# Nanobody design against a Hyphomicrobiales gene transfer agent family protein

Target, a gene transfer agent family protein from Hyphomicrobiales: MSGSAKTPPLEWADGTYEFALRWGELSELQDACDAGPFVILARLASNQWRVEDIASTIRLGLIGGGTEPSKALKLVKTYVEGRPPAENVSLARGILETSIMGAPQDQPGEAPAPEAESD

Starting nanobody, numbered sequentially: QLQLVESGGGLVQAGGSMRLSCAASGSLDGYLVGWHRQAPGKQRELVAAIGNTLTYYDDSVKGRFTISRDNTKNTVYLQMNSLKVEDTAVYYCARHGYVFRGGEDYWGQGTQVTVSS

Modelled complex:
Amino acid sequence: MSGSAKTPPLEWADGTYEFALRWGELSELQDACDAGPFVILARLASNQWRVEDIASTIRLGLIGGGTEPSKALKLVKTYVEGRPPAENVSLARGILETSIMGAPQDQPGEAPAPEAESD
Amino acid sequence: QLQLVESGGGLVQAGGSMRLSCAASGSLDGYLVGWHRQAPGKQRELVAAIGNTLTYYDDSVKGRFTISRDNTKNTVYLQMNSLKVEDTAVYYCARHGYVFRGGEDYWGQGTQVTVSS
Repeated sequence: MSGSAKTPPLEWADGTYEFALRWGELSELQDACDAGPFVILARLASNQWRVEDIASTIRLGLIGGGTEPSKALKLVKTYVEGRPPAENVSLARGILETSIMGAPQDQPGEAPAPEAESD
Repeated sequence: QLQLVESGGGLVQAGGSMRLSCAASGSLDGYLVGWHRQAPGKQRELVAAIGNTLTYYDDSVKGRFTISRDNTKNTVYLQMNSLKVEDTAVYYCARHGYVFRGGEDYWGQGTQVTVSS
């Protein structure tokens, strides 16, 4: 099996979080963004995103990664919606990449590199 | 440094067909690969994208364009049928990186597609 649907723990906002979009979160994301998850990823990767593509991906990613829904909403309000949208495009893109395609681990012995995200 | 080279562009009559190729100097396996286009005076826009099996098409090209990949040749194709004058653009291939491993996007130099009426 290649890749994982769940991100490693990532430093983000005020702490360390895991993100995942399981089937339920993907279904909710699709409704929130009025687009399939692969379309949302394509928009993020091409800089044709809508702000909801960023905010809902991170919120639902937090929930799928184990964060309580009320806390996920509070975090997104503070650290996504309260900040320039571009700051979180890479995080949203990575969450969707991981969930839809799995983390690429094609090379033997290669470990995922940690990635610092802005607070 | 991954390099992407587009080919197959040129002049074609409206209603015609054309196949673009994007040859990579390294592996495309596991990556999102996209065909983008930029018409004169317009922003670059995503036309089609392919993961390992999943595909995306912009509404303006659905049913007319087909994206495919051959990982053994490190090549992605865009078959363009029923071409319209509005499809005239420079077409770019991109391999979109995996951001959690510090991946970068890599772009080709582009190939011109001109559809004449």

All structures and binding outcomes described here were computed rather than measured.

## CDR3 and the target's Arg93 to Pro104 stretch

The first candidate, Tyr98Leu in the binder's CDR3, left predicted binding essentially unchanged. Tyrosine had rested against target Glu97, Thr98, Ala103 and Pro104, with a hydrogen bond to Thr98. Leucine touched only Glu97, but the pose shifted and new contacts, including a hydrogen bond from binder His96 to the target's Ala45 backbone, may have offset the losses. The starting sequence remained the working design.

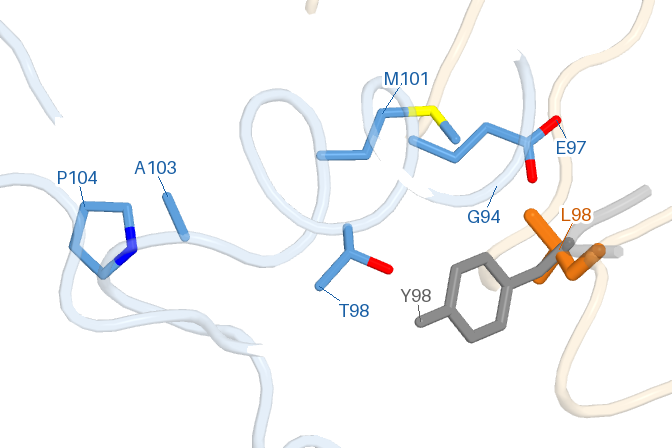
Tyr98Leu, with the old side chain in gray, the new one in orange and target residues including Glu97, Thr98 and Pro104 in blue. Throughout, dashed lines are the polar contacts of just the one model drawn; some don't hold up in repeat predictions, and the text doesn't count them.

Tyr98Arg improved predicted binding and became the working design. Arginine gave up the hydrogen bond to target Thr98 but still lay against Glu97 and Pro104, adding a salt bridge to Glu97 and hydrogen bonds to the backbone of Glu97 and Gly102. A long side chain with a positive tip probably suited this combination of an acid and accessible backbone carbonyls.

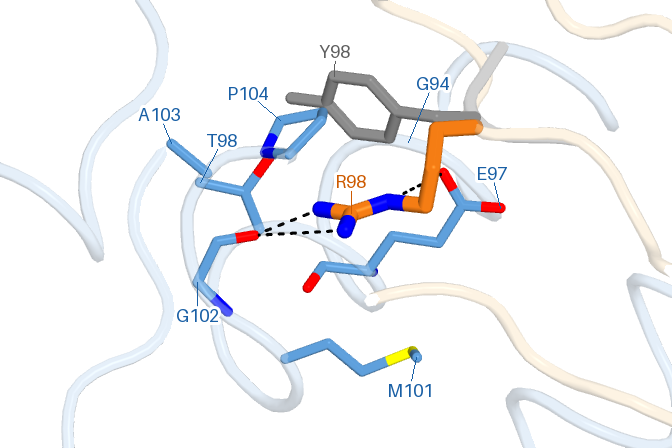
Tyr98Arg beside target Glu97, Gly102 and Pro104.

With Gly97Asn + Phe100Gln, predicted binding was reduced. Asparagine retained glycine's backbone hydrogen bond to target Arg93 and also bonded to it through its side chain. Glutamine left the patch of target Thr7, Leu10 and Gly94 that phenylalanine had covered, touching Pro8 and Pro104 instead. Losing that hydrophobic cover is a plausible cause, although neither change was tested alone.

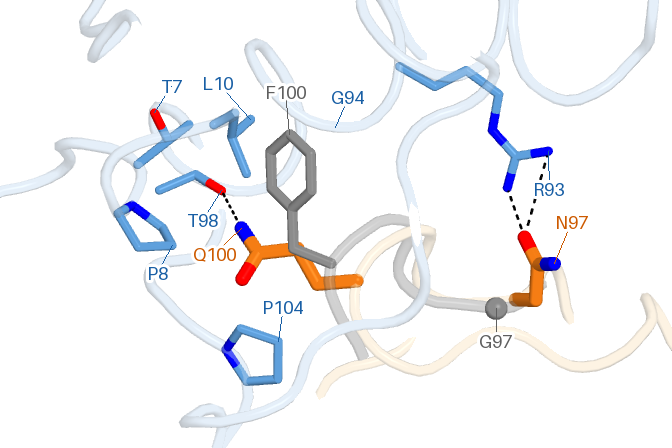
Gly97Asn + Phe100Gln with target Thr7, Pro8, Leu10, Arg93 and Pro104.

## Around target Ala45 and the neighboring binder loops

His96Phe improved predicted binding and was carried forward. Histidine had only grazed target Ala45 and Arg93, whereas phenylalanine settled onto Ala45, and binder framework residue His36 gained a hydrogen bond to target Ser46. The nonpolar ring was likely a better partner for alanine's methyl group.

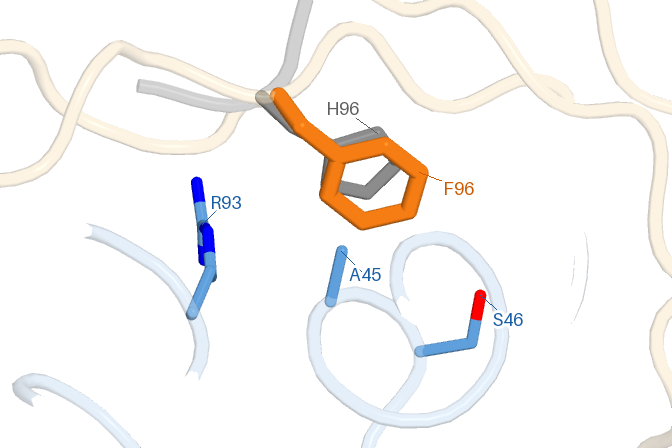
His96Phe near target Ala45, Ser46 and Arg93.

In CDR2, Thr55Trp reduced predicted binding. Threonine had made marginal contact with target Phe38, and tryptophan found no stable partner at all. A backbone hydrogen bond between binder Leu46 and target Gln48 also disappeared, so the added bulk may have disturbed the fit without contributing anything.

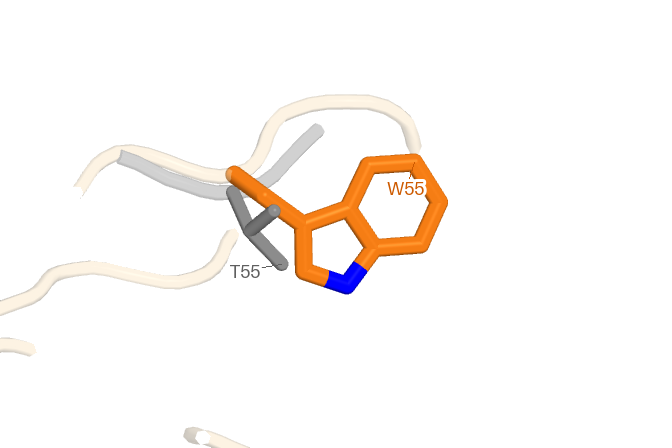
Thr55Trp, with the old binder overlaid on the new pose and no target residue near enough to draw.

Predicted binding was also reduced by Phe96Lys. Lysine still leaned on target Ala45 and even hydrogen-bonded to its backbone, but the link from binder His36 to target Ser46 was lost. The new bond may not have repaid that loss and the cost of partly burying a charge.

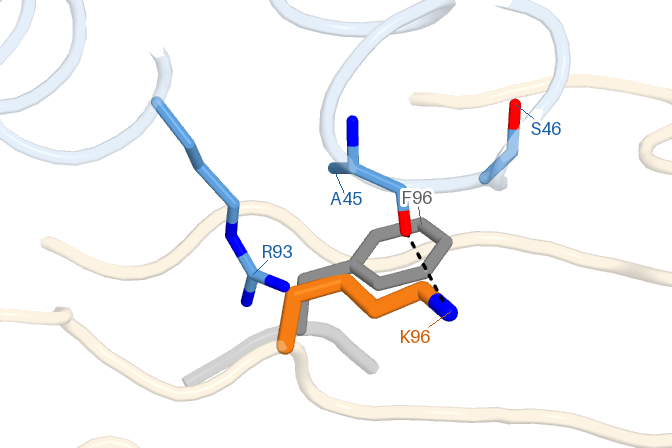
Phe96Lys alongside target Ala45, Ser46 and Arg93.

The next candidate, Gly97Tyr + Gly102Arg, greatly reduced predicted binding. Tyrosine preserved the backbone bond to target Arg93 and also rested against that residue, while arginine reached target Pro112 from a position that had lacked a lasting contact. Binder His36 again lost target Ser46. One or both glycines may allow a loop shape that larger residues cannot, but the pair did not separate their effects.

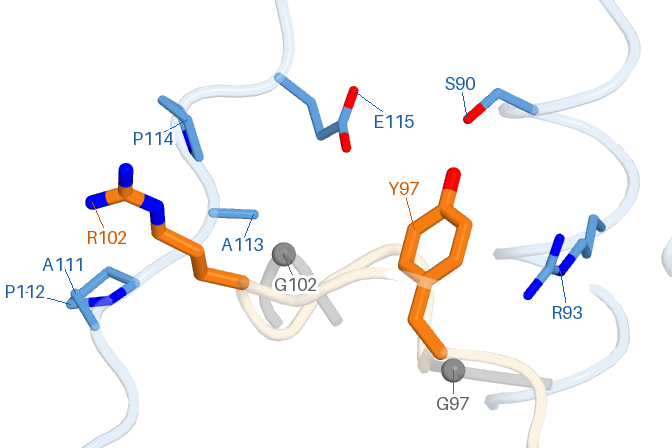
Gly97Tyr + Gly102Arg with target Ser90, Arg93 and Pro112.

Arg98His sharply reduced predicted binding. Arginine had provided a salt bridge to target Glu97, a hydrogen bond to the Gly102 backbone and contact with Met101 and Pro104. Histidine merely touched Glu97, the pose moved, and the framework's hydrogen bonds to target Ser46 and Gln48 broke. Shorter and mostly neutral, histidine presumably lacked the reach and charge to stand in. The working design still carried just Tyr98Arg and His96Phe.

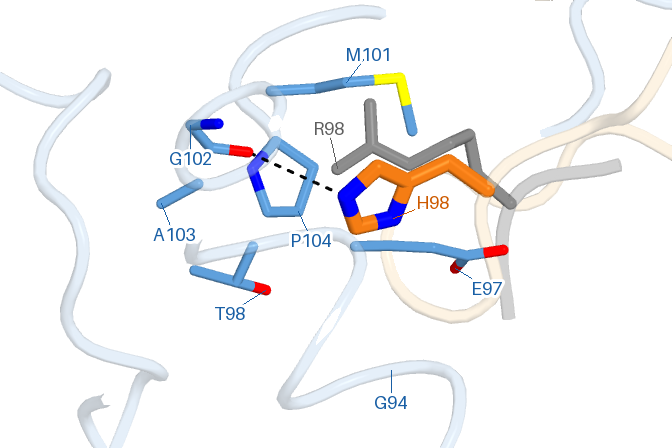
Arg98His facing target Glu97, Met101, Gly102 and Pro104.

## The target helix from Phe38 to Ser46

Together, Thr55Ile + Tyr56Thr improved predicted binding, and both joined the working design. Isoleucine only brushed target Phe38, as threonine had. At binder position 56, tyrosine had contacted target Phe38 and Val39, while threonine kept only Phe38. These contacts do not explain the gain, and neither change can be credited individually.

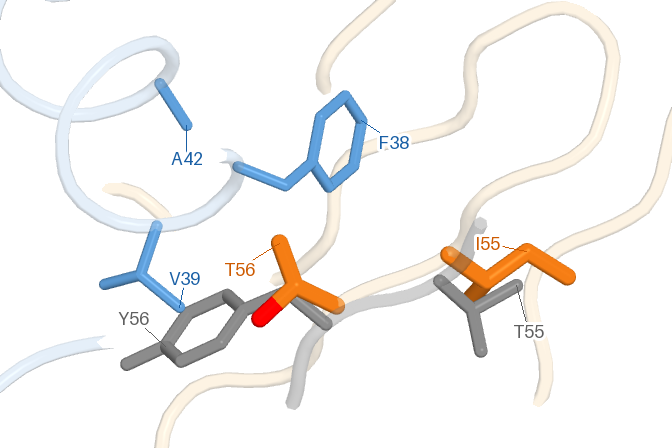
Thr55Ile + Tyr56Thr near target Phe38, Val39 and Ala42.

Phe96Tyr reduced predicted binding despite adding only a hydroxyl. The ring stayed on target Ala45, but binder His36 lost its bond to target Ser46, and binder Arg101 lost a salt bridge to target Asp106. The site seemed to accommodate the extra length or polarity poorly.

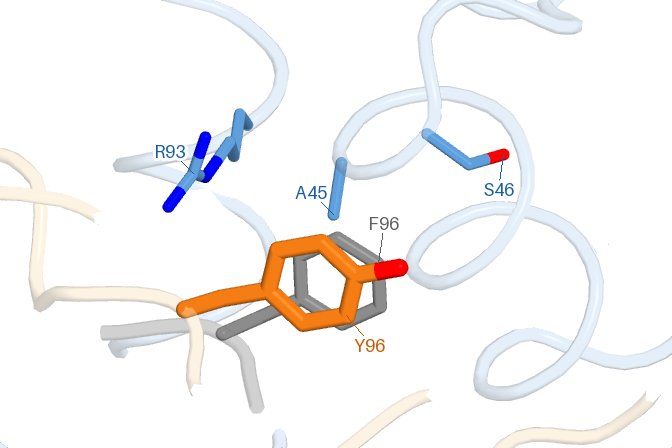
Phe96Tyr with target Ala45, Ser46 and Arg93.

Predicted binding was about the same after Asp29Ala in CDR1, and the change was not kept. Neither side chain engaged the target consistently, which fits a position outside the interface. Binder Arg98 picked up a hydrogen bond to the target's Glu97 backbone, with no evident benefit.

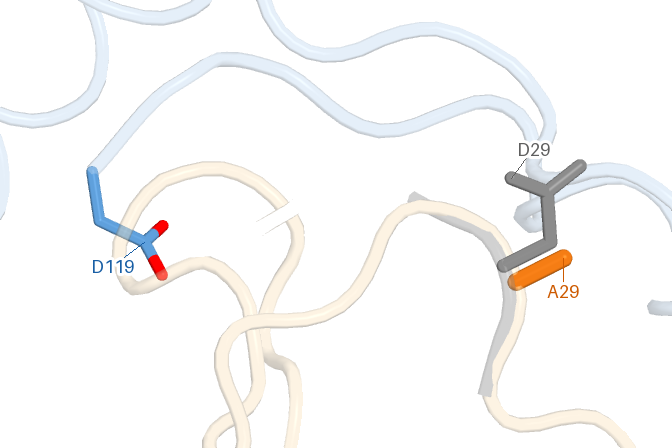
Asp29Ala, with target Asp119 drawn.

Leu32Glu, also in CDR1, greatly reduced predicted binding. Leucine had nestled against target Phe38 and Leu41. With glutamate, the complex could not be modelled reliably, so there were no new contacts to interpret. Placing a carboxylate against such a hydrophobic surface was the likely problem.

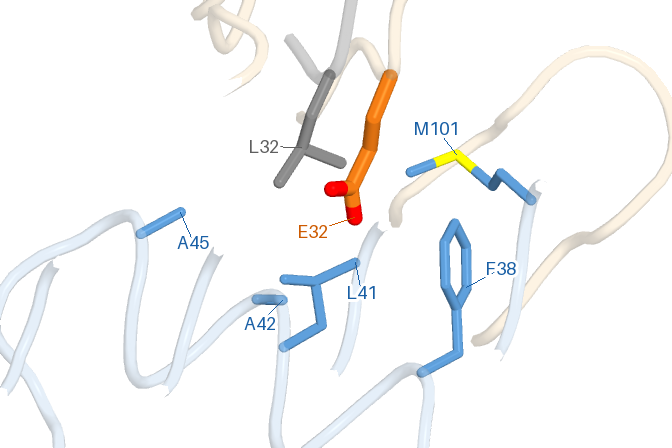
Leu32Glu near target Phe38, Leu41 and Met101.

A large reduction in predicted binding followed Gly26His + Phe96Ile. Binder position 26 had no persistent target contact before or after. Isoleucine still met target Ala45, but the bond between binder His36 and target Ser46 vanished, as with the other replacements of Phe96. A branched side chain may substitute poorly for the flat ring, though an effect of Gly26His on CDR1 shape cannot be excluded.

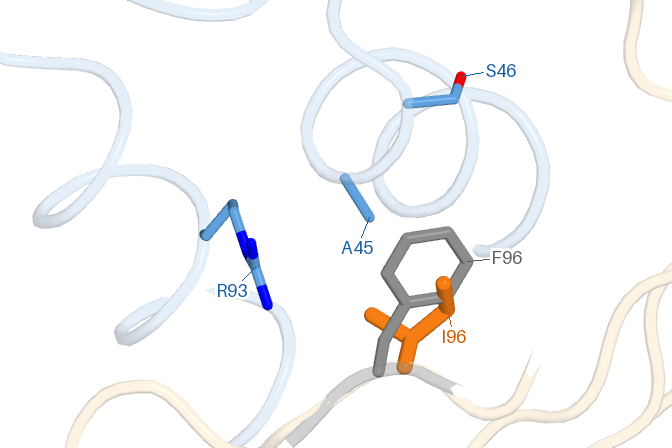
Phe96Ile beside target Ala45, Ser46 and Arg93.

Gly51Leu in CDR2 improved predicted binding and entered the working design. Glycine had scarcely reached target Phe38, while leucine pressed against both Phe38 and Met101. The pose shifted and binder Arg101 lost its salt bridge to target Asp106, but filling space beside these hydrophobic residues apparently mattered more.

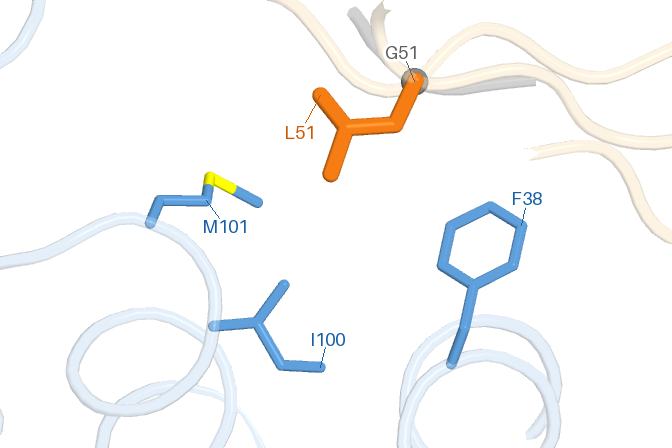
Gly51Leu with target Phe38, Ile100 and Met101.

## CDR3 at target Leu10 and Arg93

Phe100Thr reduced predicted binding. The ring had spanned target Thr7, Leu10 and Gly94, and threonine reached only Gly94. In the altered pose, binder Arg44 gained a backbone hydrogen bond to target Gln48, but binder His36 lost its bond and binder Arg98 and Val99 lost some packing. Like the earlier candidate containing glutamine here, this suggested that the patch prefers a large hydrophobic group.

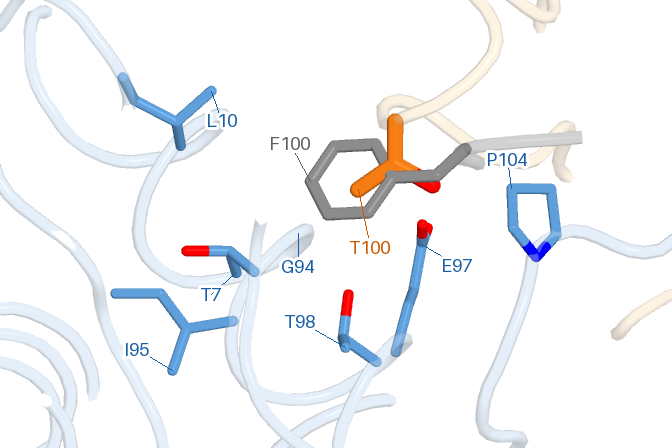
Phe100Thr near target Thr7, Leu10 and Gly94.

With Asp105Tyr, predicted binding was reduced. Aspartate had formed a salt bridge with target Arg93. Tyrosine lay against that arginine and hydrogen-bonded to it and to the target's Ala45 backbone, but the pose moved and binder His36 parted from target Ser46. The neutral contacts apparently could not replace the charge pair.

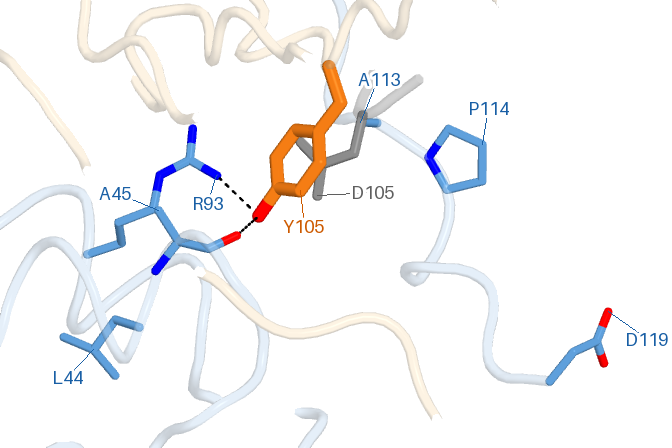
Asp105Tyr alongside target Leu44, Ala45 and Arg93.

## The interface as a whole

The best design overall carried Gly51Leu + Thr55Ile + Tyr56Thr + His96Phe + Tyr98Arg. Its predicted binding was greatly improved over the start, and its interface was modelled with confidence.

Final sequence: QLQLVESGGGLVQAGGSMRLSCAASGSLDGYLVGWHRQAPGKQRELVAAILNTLITYDDSVKGRFTISRDNTKNTVYLQMNSLKVEDTAVYYCARFGRVFRGGEDYWGQGTQVTVSS

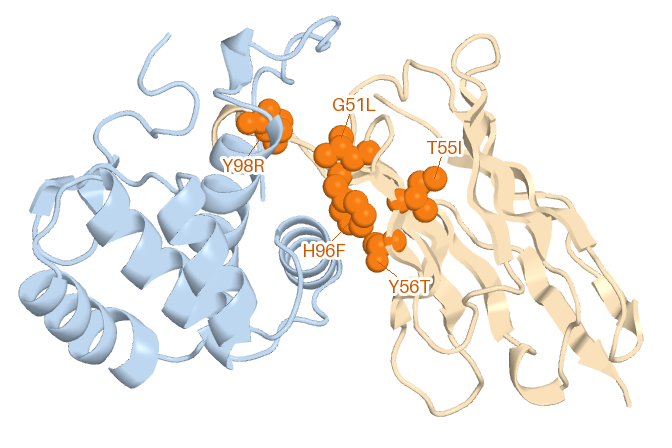
The final complex, with the target in pale blue, the binder in pale orange and side chains that differ from the start as orange spheres.

The predictions favored hydrophobic cover around target Phe38 and Met101, supplied by binder Leu32, Leu51 and Leu54, with Ile55 and Thr56 supported only as a pair. In CDR3 they favored phenylalanine at 96, against target Ala45, and at 100, against target Thr7, Leu10 and Gly94. They also favored complementary charges, with binder Arg98 on target Glu97 and binder Asp105 on target Arg93, backed by main-chain hydrogen bonds from binder Gly97 and Val99.

On the binder, the predictions argued against an acid at 32, tryptophan at 55, polar residues at 96 or 100, histidine at 98, tyrosine at 105, and enlarging Gly97 and Gly102 together. Many candidates with reduced predicted binding lost the hydrogen bond between binder His36 and target Ser46, some while gaining contacts locally, so the favored changes were those that suited their own patch without unsettling the rest of the interface.